# Editing a minibinder against the IrrE N-terminal-like domain-containing protein

Target sequence: MILLSHYEELLTKNEHIKIKDTHSLPNGYSGFYKDGVILIDKNLSERRKAEVLYEELAHHKLTYGNILDQSKDINRKFENYARRYGYEAALPLRIIMEAHNYGVSNLYELAEYVQLSEKYIAEILKHYKNKYGIGTNYGEYLITFDPLRVFKYKEI

Starting binder: QSLLEELKESLEELKALLKRIEENGKDIKKIKVLFPFTEEEMESVFSPEQKEEFFDLVKRIRKAAKKHGVKVRFFFPLNSPFSLN

Here is the predicted structure of the unmutated complex.
């Protein structure tokens, strides 16, 4: 059997959640999350579906993992937090190191390796730069995010 | 963009770093030095004189950092930077 797309793999890992592809979303919406049901625009590319699903899964997880106040207004702060959570789920530091070890050397190759769009990866890297500044430690390595680069500590 | 230009820039930055530690080291806790070239690039492009100057500066920086209680770490890249278009 042919290998699953990133989106299909994500669906498999989340079989306990109702996730439906649909043509019925309001104009301008790629995904919609309400009461544990995730709706994804059927017309999106497989990579874009995966990207949208990561964000909607973050909304789902935050609802189940945290007790929200009686006033559950969705605001910019909550949406931004969910988006950032989705970014890190989609491209964790472990996968950045794995891609580096595989020999990935540019954004195009990284996008092909992880099956996400170059634009989405750029957003994720900007998120990591905002969170960590110049870079962050990963074991004996240092990962920077502008530009994306892997450094190794050297005792000299 | 040339490796030689990156070397010259890095040597000047190391000299400036040494001076900063010597003058203001008590106000500094940690410094991470990220070289713009790999170890292989340094070994293949730098003259013996450039390598000697580089390691001398590194040793002097380490000594000044220790004197002032500054933690200094040196890092070499393992790859070229990713092109983000």
């Amino acid at each position: 059997m042919i290998l699953l797309s990133h989106y299909e793999e994500l669906l498999t890992k989340n079989e306990h959640i109702k996730i439906k592809d649909t043509h019925s979303l309001p104009n301008g919406y790629s995904g919609f999350y309400k009461d544990g049901v995730i709706l994804i625009d059927k017309n999106l590319s497989e990579r874009r579906k995966a990207e949208v699903l990561y964000e909607e899964l973050a909304h789902h997880k935050l609802t189940y993992g945290n007790i929200l106040d009686q006033s559950k207004d969705i605001n910019r702060k909550f949406e931004n937090y969910a988006r950032r959570y989705g970014y890190e789920a989609a491209l964790p530091l472990r996968i950045i190191m794995e891609a580096h070890n595989y020999g990935v050397s540019n954004l195009y190759e990284l996008a092909e390796y992880v099956q996400l769009s170059e634009k989405y990866i750029a957003e994720i890297l900007k998120h990591y730069k905002n969170k960590y500044g110049i870079g962050t430690n990963y074991g004996e390595y240092l990962i920077t995010f502008d530009p994306l680069r892997v450094f190794k500590y050297k005792e000299i | 963009q040339s490796l030689l230009e990156e070397l010259k820039e890095s040597l000047e930055e190391l000299k400036a770093l040494l001076k900063r530690i010597e003058e203001n080291g008590k106000d500094i806790k940690k410094i991470k030095v990220l070289f713009p070239f790999t170890e292989e690039e340094m070994e293949s492009v730098f003259s013996p004189e450039q390598k000697e100057e580089f390691f001398d500066l590194v040793k002097r920086i380490r000594k000044a950092a220790k004197k002032h209680g500054v933690k200094v770490r040196f890092f070499f890249p393992l790859n070229s930077p990713f092109s983000l278009n």

Every structure and effect here is predicted; nothing comes from binding measurements.

## The binder's strands and tail

Problem 1. Binder Leu34 rests against target Leu142 and Phe151. Would you expect L34D to destabilise the complex?

Solution. Yes, it is predicted to be less stable, with no reliable binding pose. A charged carboxylate probably suits this greasy patch poorly. The starting design remains the reference for comparison.

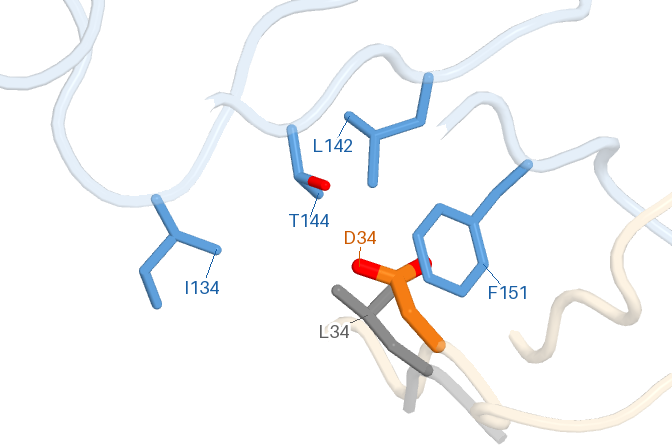
L34D overlaid on the earlier pose near target Leu142 and Phe151, with the old side chain gray, the new orange and target residues blue. Throughout, dashed lines are the polar contacts of just the one model drawn; the text goes by what most predictions agree on, which may be fewer bonds.

Problem 2. Binder Phe75 contacts target Leu142 and residues 151–153, and Glu39 pairs with target Lys154; Lys32 and Ser83 only graze the target. Does K32F+E39N+F75W+S83D bind better or worse?

Solution. Worse, by prediction, and the edits are dropped. No dependable pose emerges. Losing the salt bridge or crowding position 75 could be responsible.

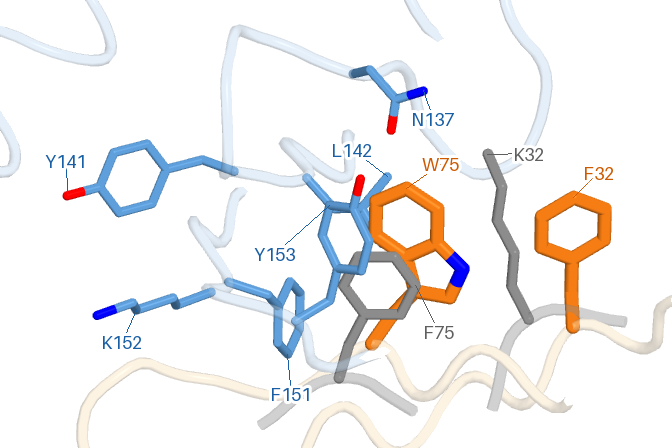
F75W and K32F near target Asn137, Leu142 and Phe151.

Problem 3. Binder Pro77 sits against target Arg149 and Phe151. Is P77N likely to make the binder stickier?

Solution. No, it is predicted to be less sticky, so Pro77 stays. The pose becomes uncertain, perhaps because a polar amide covers the aromatic ring poorly.

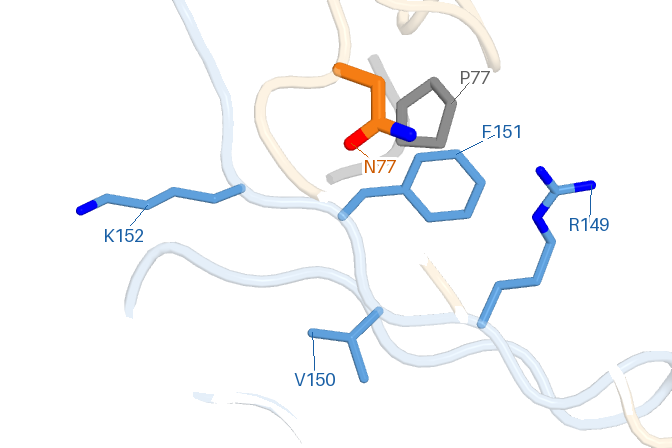
P77N beside target Arg149 and Phe151.

Problem 4. Binder Phe54 touches target Ile156, while Pro81, Phe82 and Leu84 cover target loops around Leu107 and Leu148. How is binding affected by F54M+P81L+F82E+L84F?

Solution. Predicted binding is about the same, and the reference stands. Met54 loses contact, Leu81 meets target Ser105, and Glu82 forms a salt bridge with target Arg149. Phe84 takes over much of Phe82's patch, which may offset the losses.

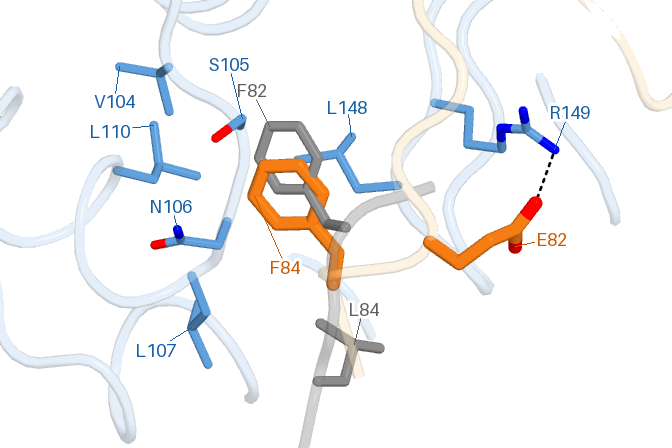
F82E and L84F near target Leu107, Leu148 and Arg149, with the old binder overlaid on the new pose.

Problem 5. Binder Lys32 grazes target Asn137, Leu34 and Pro77 flank target Phe151, and Leu84 touches target Leu107. Would you expect K32Q+L34A+P77L+L84F to destabilise the complex?

Solution. No, it is predicted to be far more stable and becomes the reference. Gln32 hydrogen-bonds to Asn137, Ala34 and Leu77 keep contact with Phe151, and Phe84 reaches target Leu107, Leu125 and Leu148. Filling that hydrophobic patch plausibly helps, though no edit can be credited alone.

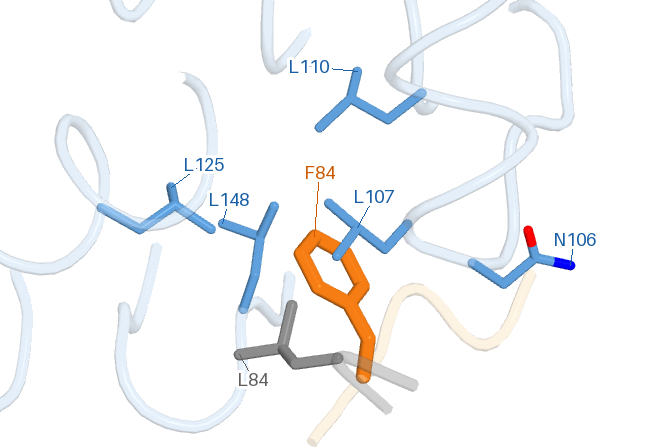
L84F among target Leu107, Leu125 and Leu148.

Problem 6. Binder Phe75 lies on target Leu142 and Phe151, and Phe84 on the leucine patch; Phe54 and Ser83 make only glancing contact. Does F54P+F75Y+S83D+F84V bind better or worse?

Solution. Far worse in the prediction, so it is discarded. Tyr75 adds a hydrogen bond to target Asn137, but Val84 loses target Asn106 and Leu107. Proline may also disrupt the helix containing position 54.

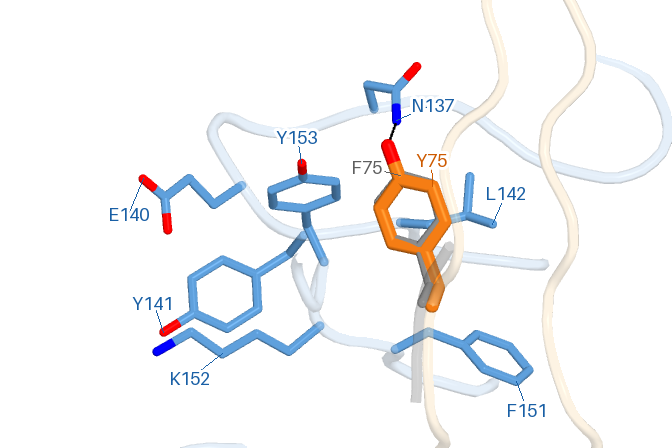
F75Y near target Asn137, Leu142 and Phe151.

Problem 7. Binder Leu78 nestles among target His100, Tyr141, Val150 and Lys152. Is L78E likely to make the binder stickier?

Solution. No, it is predicted to be far less sticky, and Leu78 stays. No convincing pose is found. Burying a charge probably costs more than nearby Lys152 can repay.

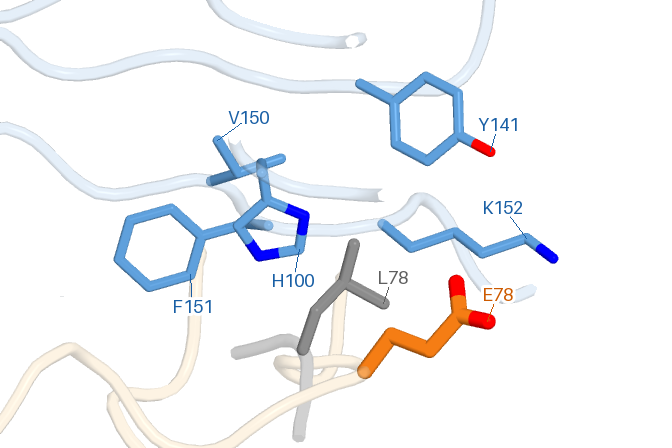
L78E overlaid on the earlier pose, among target His100, Tyr141, Val150 and Lys152.

## Around the target's C-terminal segment

Problem 8. Binder Phe74 touches target Ile156 and shares a backbone hydrogen bond with target Lys154. How is binding affected by F74W?

Solution. Hardly at all, by prediction, so Phe74 remains. Tryptophan keeps both interactions, and its larger ring apparently adds little.

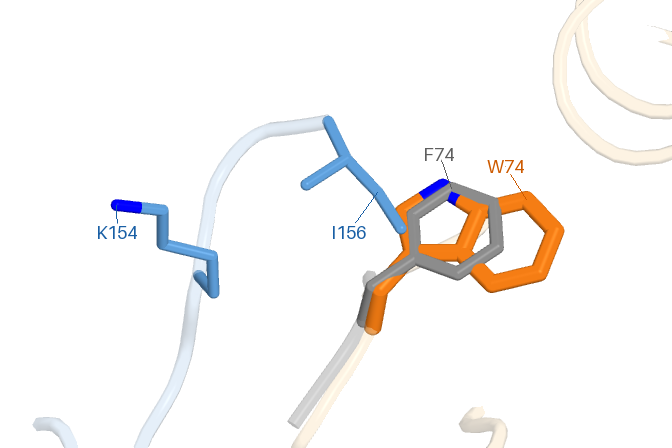
F74W beside target Lys154 and Ile156.

Problem 9. Binder Glu5 has no lasting contact with the target. Would you expect E5I to destabilise the complex?

Solution. No, predicted stability improves, making this the reference. Ile5 has no lasting contact either, but neighbouring Leu4 now meets target Ile134, Gly135 and Leu142. Isoleucine favours strands and may steady this one, positioning Leu4.

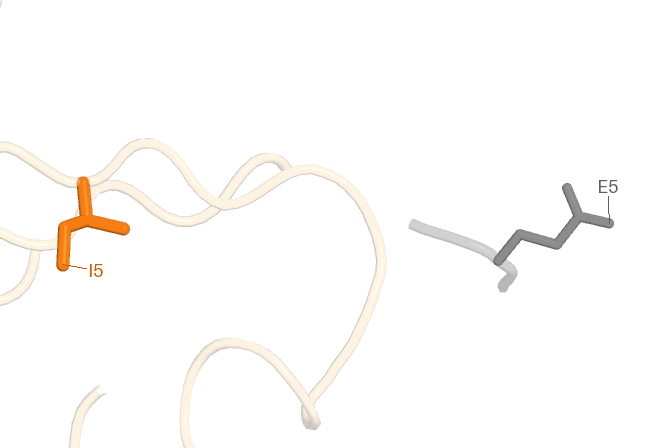
E5I, with the old binder overlaid on the new pose and no target residue close enough to draw.

Problem 10. Binder Gln32 bonds to target Asn137, while Arg73, Phe74 and Phe75 run along target residues 151–156. Does Q32L+R73K+F74G+F75L bind better or worse?

Solution. Predicted binding drops sharply, and the reference holds. The pose is unreliable. Two aromatic rings and a hydrogen-bonding amide vanish together, and flexible glycine may loosen the strand.

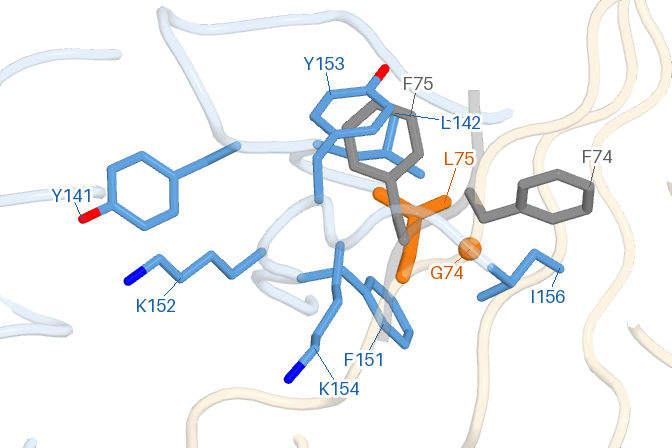
F75L and F74G near target Phe151, Tyr153 and Ile156.

Problem 11. Binder Val58, on a helix, touches target Ile156. Is V58F likely to make the binder stickier?

Solution. No, it is predicted to be less sticky, so Val58 stays. Phe58 still touches Ile156, but binder Phe54 no longer does, suggesting crowding.

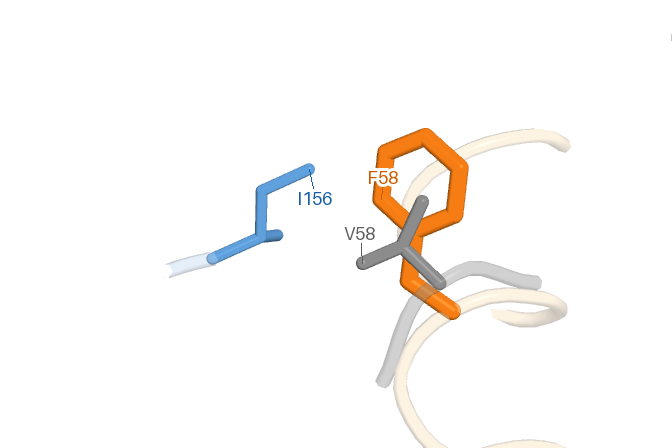
V58F beside target Ile156.

## The central strand and the loop beyond it

Problem 12. With Ile5 now present, binder Leu78 still contacts target His100, Tyr141, Val150 and Lys152. How is binding affected by L78E?

Solution. Very negatively, by prediction, and the edit is dropped. Glu78 keeps those neighbours and the backbone bond to Val150 but forms no salt bridge, while binder Leu4 loses its contacts. An unpaired, partly buried charge is again the likely cost.

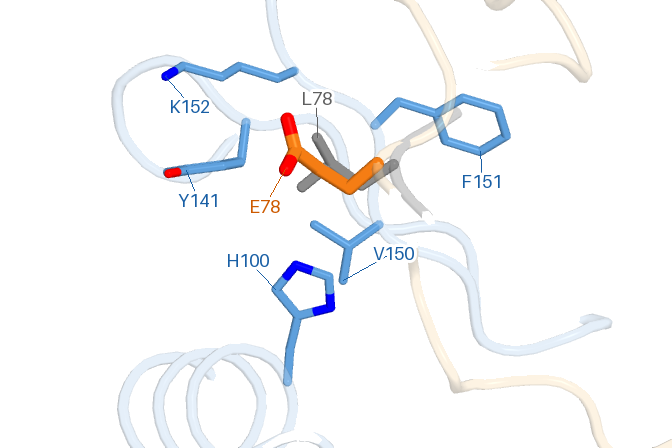
L78E among target His100, Tyr141, Val150 and Lys152.

Problem 13. Binder Leu4 touches target Ile134, Gly135 and Leu142; Phe74, Phe75 and Phe76 span target Phe151 to Ile156. Would you expect L4F+F74Y+F75S+F76V to destabilise the complex?

Solution. Yes, the predicted loss is large, so the reference stands. Tyr74 keeps its contacts, but Phe4 loses Gly135, Ser75 retains only target Tyr153, and Val76 loses Ile156. The backbone bonds survive, pointing to lost side-chain packing.

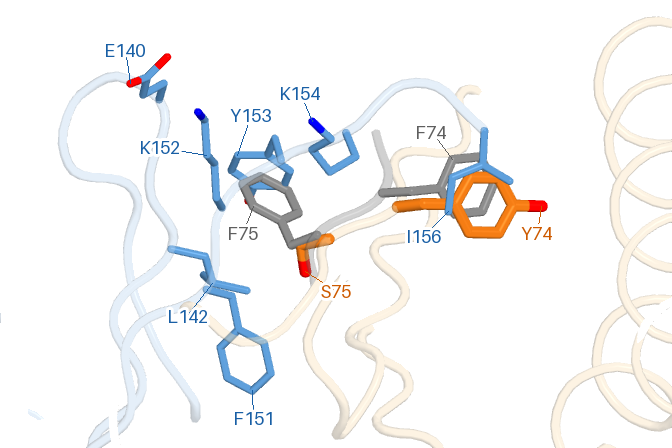
F75S and F74Y near target Leu142, Phe151, Tyr153 and Ile156.

Problem 14. Binder Lys30 grazes target Asn137, Phe75 covers target Leu142 and Phe151, and Phe82 and Phe84 flank target Leu148. Does K30R+F75M+F82S+F84R bind better or worse?

Solution. Neither; predicted binding is similar, and the reference is kept. Met75 preserves the packing and adds target Tyr141, while Arg30, Ser82 and Arg84 contribute little contact. Binder Asn79 gains hydrogen bonds to the backbone of target His100 and Val104, possibly compensating.

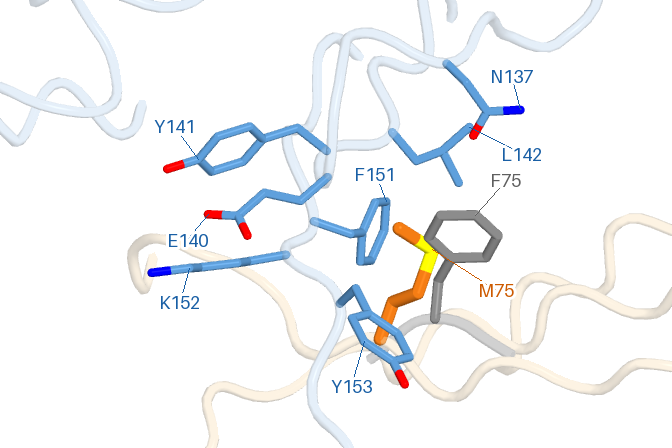
F75M near target Tyr141, Leu142 and Phe151.

Problem 15. Binder Pro81 lies against target Gly103, Val104 and Ser105. Is P81K likely to make the binder stickier?

Solution. Yes, it is predicted to be stickier and becomes the reference. Lys81 only brushes the target, but binder Ser83 now hydrogen-bonds to target Arg149, Phe82 leans on that arginine, and Asn79 meets target His100. Removing proline may let the loop resettle.

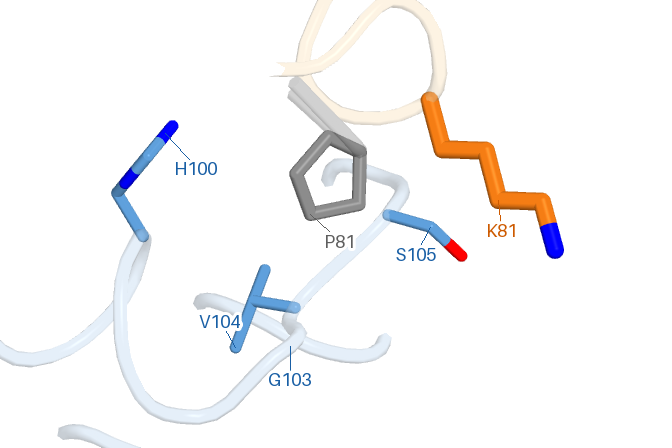
P81K near target Gly103, Val104 and Ser105.

## The whole interface

The best design carries E5I+K32Q+L34A+P77L+P81K+L84F and is predicted to bind far better than the start.

Its sequence: QSLLIELKESLEELKALLKRIEENGKDIKKIQVAFPFTEEEMESVFSPEQKEEFFDLVKRIRKAAKKHGVKVRFFFLLNSKFSFN

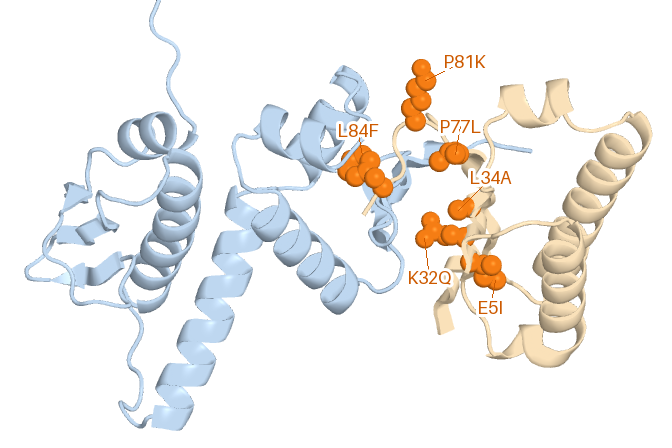
The final complex, with the target pale blue, the binder pale orange and changed side chains as orange spheres.

The predictions favour a binder whose residues 74, 76 and 78 make backbone hydrogen bonds to target Lys154, Lys152 and Val150. That stretch needs hydrophobic cover: aromatics at 74 and 76, phenylalanine or perhaps methionine at 75, and leucine at 78. Nonpolar residues at binder 34 and 77 suit target Phe151, and compact Val58 suits target Ile156.

At the edges, the predictions favour a strand-forming residue at binder 5 beside Leu4, and lysine over proline at 81. The best design also places Phe82 and Phe84 around target Leu148, with Gln32 and Glu39 bonding to target Asn137 and Lys154, though their individual value is unresolved. Avoid acidic side chains at binder 34 and 78, asparagine at 77, extra bulk at 58, and shrinking several central aromatics at once.